# Designing a minibinder against a LexA family protein

The target was a LexA family protein from Pseudomonadota, possibly a single domain of it: MPLISWVQAGQWAEISKNFDECDAEDWIPCPAGHSKDTFCLRVRGQSMFNPNGAPSFNEGEIIFVDPDRGADHRSCVIVRLDDEREATFKQLIIEGDKKLLHPLNPSWPEQWIYINGNATIMGTVIGKWVPV

The starting design was a minibinder of 93 residues: GRPRFNRLSFFIRSDDGVREISVRRYDPDKRELVFALVYEDGTEEIVPRPVTFNEENDELEVVVVGLRFTFNADFLNPDGEFAPSAAVPVSRR

The site centered on the target's strand V125–P131, with F57, F64 and the P29–G33 loop nearby. The binder's first strand ran alongside it, with R7, S9 and F11 making backbone hydrogen bonds to target V130, K128 and I126. Binder L8, F10, F69, F71 and F82 covered the nonpolar surface around target P31, A32 and W129, while binder R13 formed a salt bridge with target D72.

All structures and binding outcomes here were computed, not measured. A script chose the mutations, applying them each time to the best design so far.

## The first strand and the loop near target P29

In trial 1, S85P left predicted affinity about the same. The loop serine had only grazed target P29, whereas proline rested against it, and the binder moved somewhat. The added contact brought no clear benefit, so the starting design stayed.

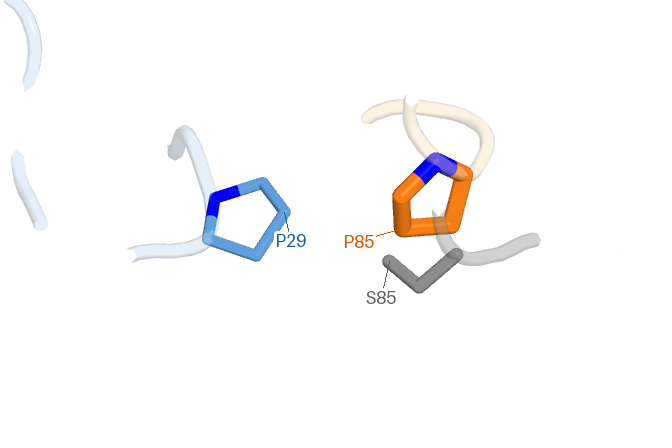
S85P beside target P29, with the old side chain gray, the new one orange and target residues blue. Here and below, any dashes link polar atoms that lie close in one sampled model; the text follows the consensus of the predictions, so the two can differ.

Trial 2 changed the binder by R7E and S85M, and predicted binding was impaired. R7 had lain against target V130, and S85 close to target P29. The variant could not be placed reliably, leaving no contacts to separate the charge reversal from the larger loop residue.

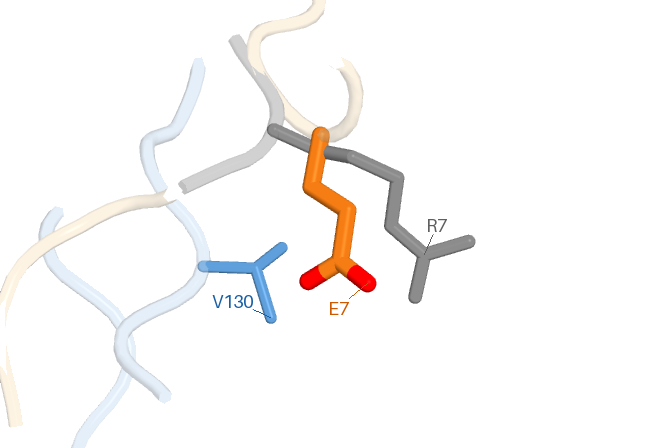
R7E with target V130.

With S9K in place in trial 3, predicted binding fell. Serine had touched target K128 and paired with its backbone. A lysine facing a lysine might be unfavorable, but without a trustworthy model of this complex, that was only a guess.

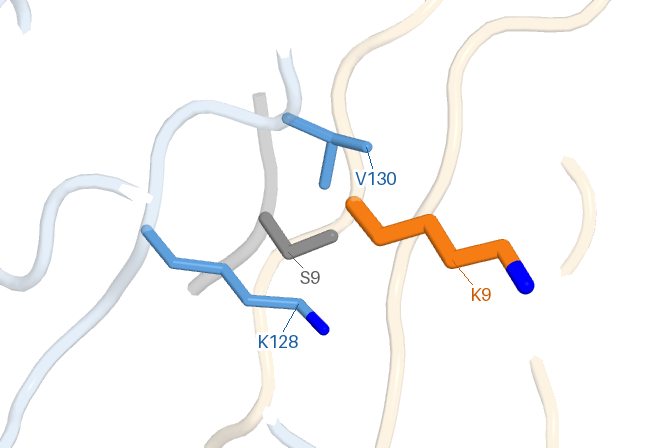
S9K overlaid on the earlier design's pose, with target K128 and V130.

L8D, in trial 4, had a roughly neutral influence on predicted binding. Leucine had contacted target P31 and W129; aspartate found no consistent partner, and the binder docked differently. That rearrangement may have masked the cost of losing a nonpolar contact.

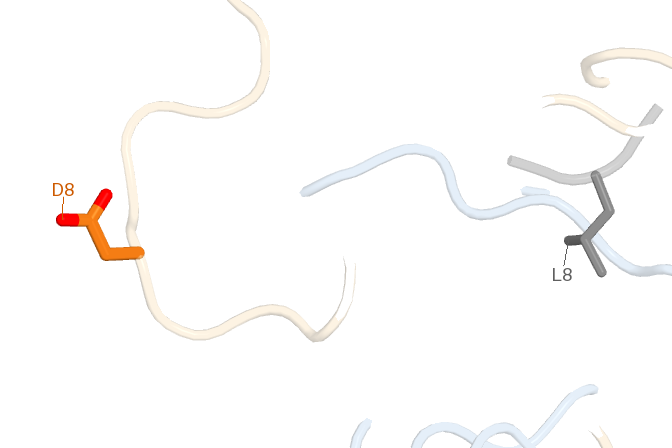
L8D with the old binder overlaid on the new pose and no target residue near enough to draw.

The bottom line on F11H and P84D, in trial 5, was essentially unaffected predicted binding. F11 had touched target P55, F57 and V125–K128, but histidine held none of these, and binder position 84 remained unengaged. The binder again docked differently, so the tie said little about F11's value in the original arrangement. The starting design was still the best so far.

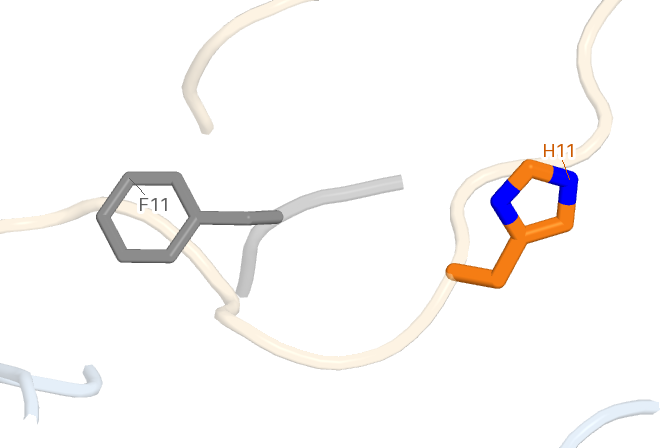
F11H with the old binder overlaid on the new pose and no target residue near enough to draw.

In trial 6, N6Y and S9K greatly improved predicted affinity. Asparagine had merely brushed target V130–V132, while tyrosine lay against target W129, V130 and P131, a nonpolar patch suited to an aromatic ring. K9 kept the serine's contacts with target K128, and a small repositioning brought binder L8 against target F64. Since S9K alone had done harm, tyrosine was the likely source of the gain. Both mutations were carried forward.

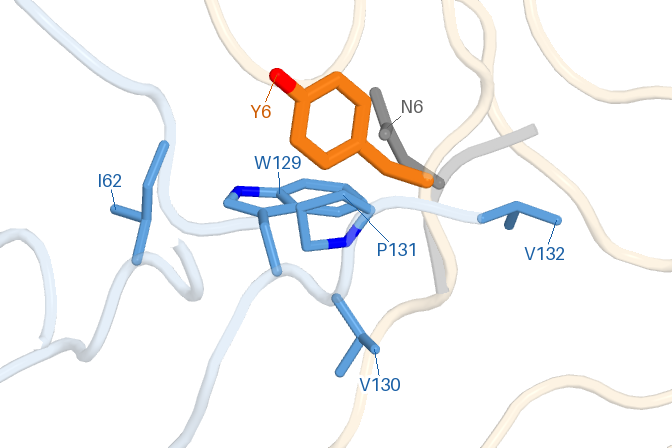
N6Y with target I62, W129, V130, P131 and V132.

Trial 7 introduced S85P into this new design, and predicted binding was enhanced. Serine had made no lasting contact, whereas proline met target P29. The same mutation had been neutral in trial 1, so perhaps the ring helped only once the first strand was better seated. It was kept.

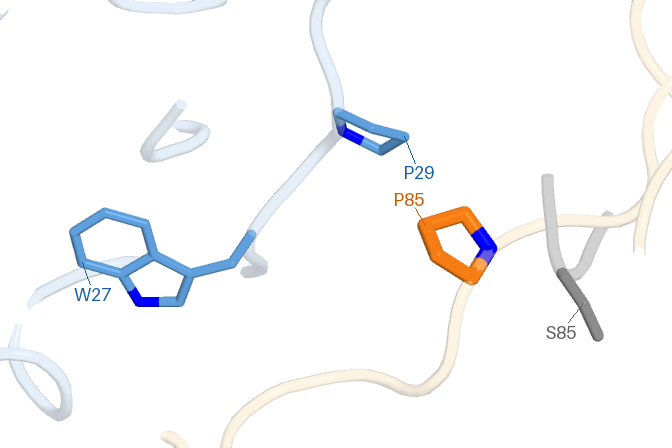
S85P with target W27 and P29.

## The ends of the paired strand

With F10L and F11M in place in trial 8, predicted binding fell sharply. L10 still reached target A32 but lost I126. M11 kept target F57 and the backbone bond to I126, yet gave up the close fit along V125–K128. The rings probably covered this surface better than the aliphatic chains, though their separate contributions were not resolved.

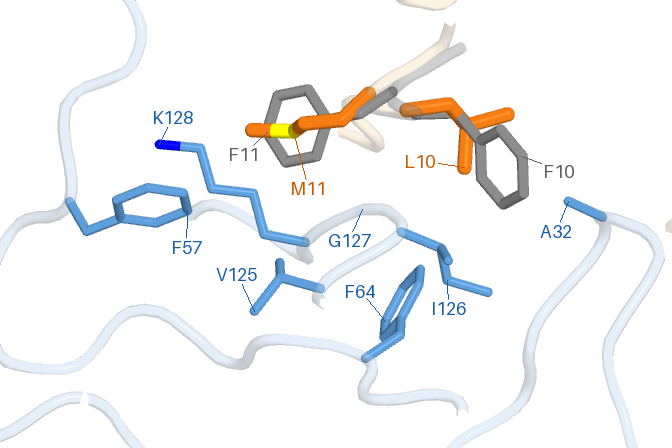
F11M and F10L with target A32, F57, F64 and V125–K128.

F5Y, in the loop before the strand, was about neutral for predicted binding in trial 9. Both residues leaned on target V132 and hydrogen-bonded to its backbone, so the hydroxyl apparently added little. The mutation was not kept.

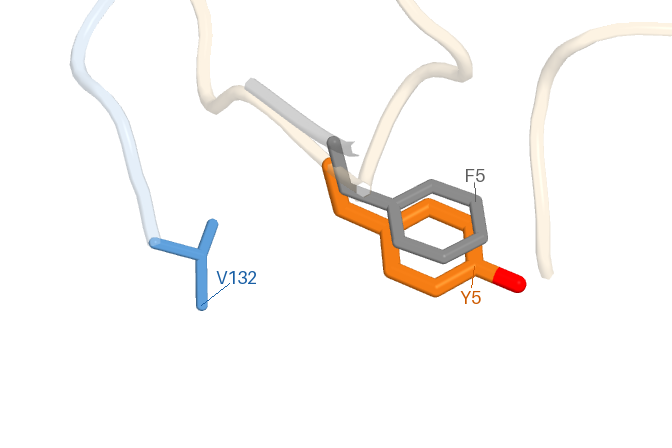
F5Y with target V132.

For F5Y with A87E, trial 10 came down to improved predicted binding. Y5 again matched phenylalanine's contacts with target V132, and neither alanine nor glutamate at binder position 87 engaged the target. Elsewhere, binder A86 reached target D26 and binder E81 left target V132. Comparison with trial 9 pointed to A87E, perhaps acting through the shape of its loop, but the contacts gave no direct explanation. Both mutations were carried forward.

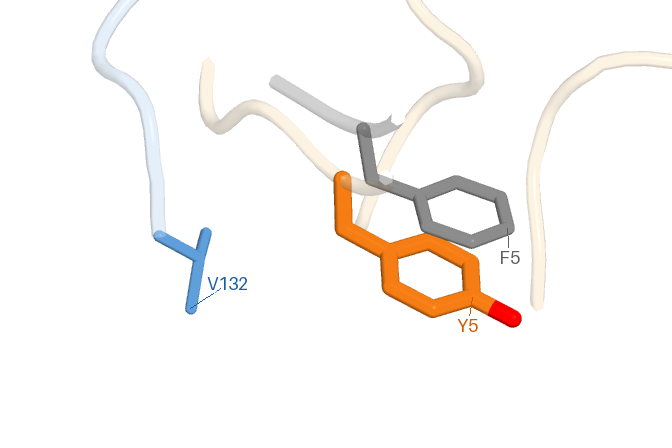
F5Y, from the variant also carrying A87E, with target V132.

In trial 11, Y5D and R92L severely compromised predicted affinity. Y5 had rested on target V132, while R92 had lain against target W27 and formed a salt bridge with target E21. No dependable complex emerged. Losing either the ring or the complementary charge could have been responsible.

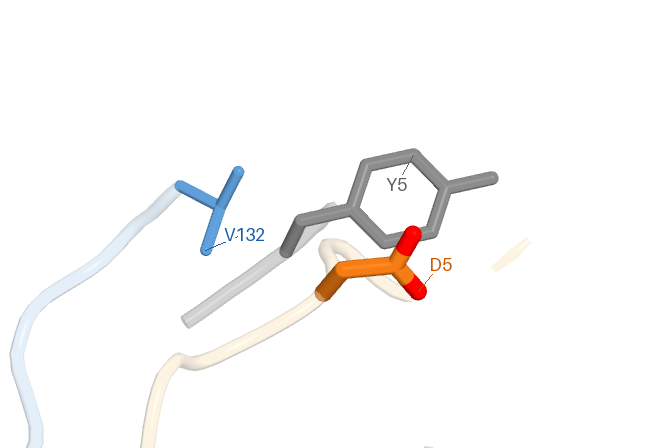
Y5D with target V132.

## The surface around target P31 and W129

Trial 12 altered the binder by L8F and F82Y, and a large loss of predicted binding followed. F8 kept leucine's contacts with target P31 and W129 but lost F64, while Y82 no longer held target W129 as phenylalanine had. The binder also shifted, breaking Y5's backbone bond to target V132. Extra bulk at either position may have disturbed the fit.

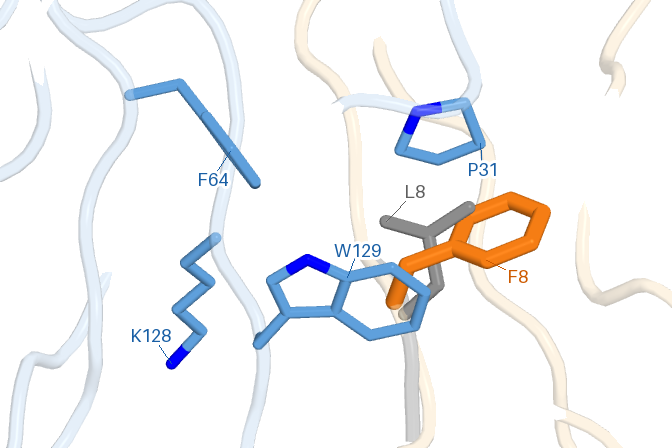
L8F with target P31, F64, K128 and W129.

With Y5F and Y6N in place in trial 13, predicted binding dropped steeply. The tyrosines had together covered target W129–V132, and the variant had no reliable placement. Phenylalanine and tyrosine had been interchangeable at position 5 in trial 9, so suspicion fell on the loss of Y6.

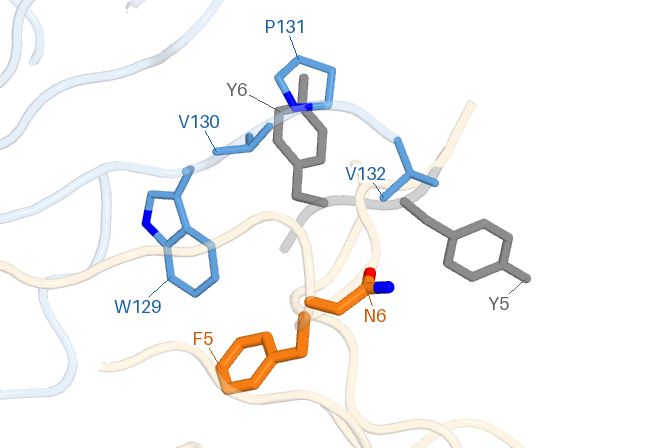
Y6N and Y5F overlaid on the earlier design's pose, with target W129–V132.

P3L and F71V, in trial 14, strongly disfavored predicted binding. Binder position 3 traded target P131 for P29 and W129, and the short V71 hardly reached target P31, which phenylalanine had covered. Binder P85 and A86 also lost target P29 and D26. The leucine may have displaced that loop, or the valine left a gap; the trial could not distinguish these.

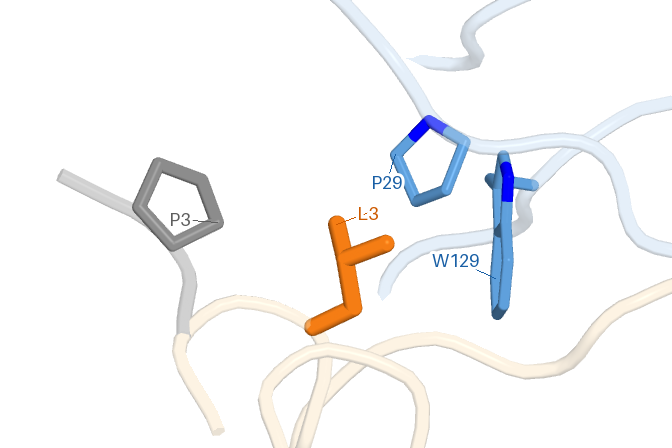
P3L with the old binder overlaid on the new pose, showing target P29 and W129.

The result of L8F with L67M, in trial 15, was much poorer predicted binding. F8 kept all of leucine's partners and added target C30, G127 and K128, while binder position 67 stayed out of contact. But the binder moved, separating its F10, F69 and P85 from target F64, P31 and I28, respectively. Together with trial 12, this suggested that the larger ring disrupted its neighbors, although L8F was never tested alone.

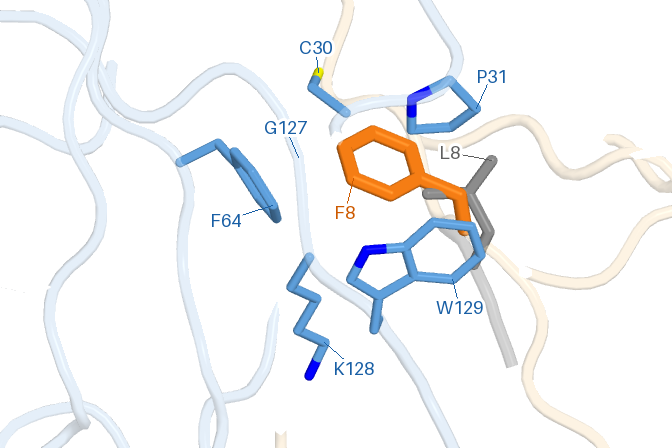
L8F with target C30, P31, F64, G127, K128 and W129.

In trial 16, Y6N by itself greatly weakened predicted affinity. It removed the ring lying across target W129, V130 and P131, and no convincing complex remained. This isolated Y6 as important and supported the reading of trials 6 and 13.

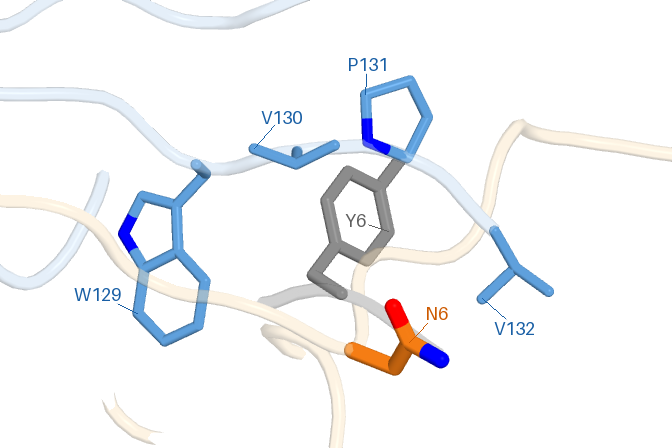
Y6N with target W129–V132.

## The complex as a whole

The best design overall came from trial 10 and carried F5Y, N6Y, S9K, S85P and A87E. It was predicted to bind far better than the starting design, with a confidently modelled interface.

Its sequence was: GRPRYYRLKFFIRSDDGVREISVRRYDPDKRELVFALVYEDGTEEIVPRPVTFNEENDELEVVVVGLRFTFNADFLNPDGEFAPPAEVPVSRR

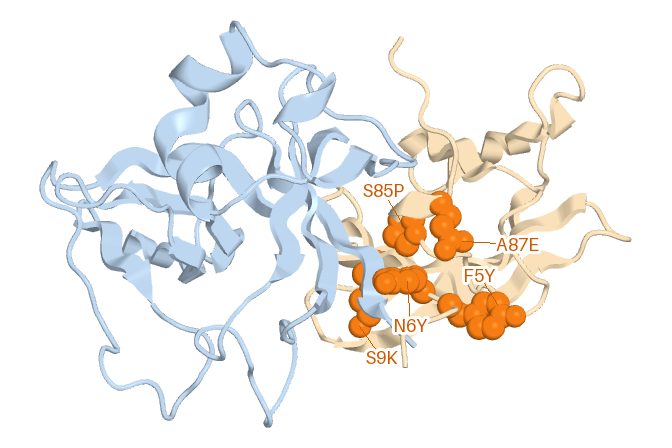
The whole final complex, with the target pale blue, the binder pale orange and side chains that differ from the start as orange spheres.

## What this target wants from a binder

The predictions favored a strand paired with the target's I126–V132 stretch through backbone bonds from binder positions 5, 7, 9 and 11. The clearest side-chain preference was tyrosine at binder position 6, over target W129–P131. Around it, they favored phenylalanine or tyrosine at position 5, leucine at 8 and phenylalanines at 10 and 11. Lysine at 9 was tolerated alongside Y6, with no demonstrated benefit of its own.

Beyond the strand, the favored design placed binder F69 and F71 against target P31, F82 against target W129, and P85 against target P29. Glutamate at binder position 87 seemed to help indirectly. Binder R13 and R92 supplied positive charges for target D72 and E21, though neither salt bridge was tested alone.

The predictions argued most directly against asparagine at binder position 6. Paired mutations also cautioned against enlarging L8, replacing the rings at positions 5, 10, 11 and 71 with non-aromatic side chains, or altering P3, R7, F82 and R92. A side chain that touched more of the target did not necessarily improve predicted binding when its neighbors lost their hold.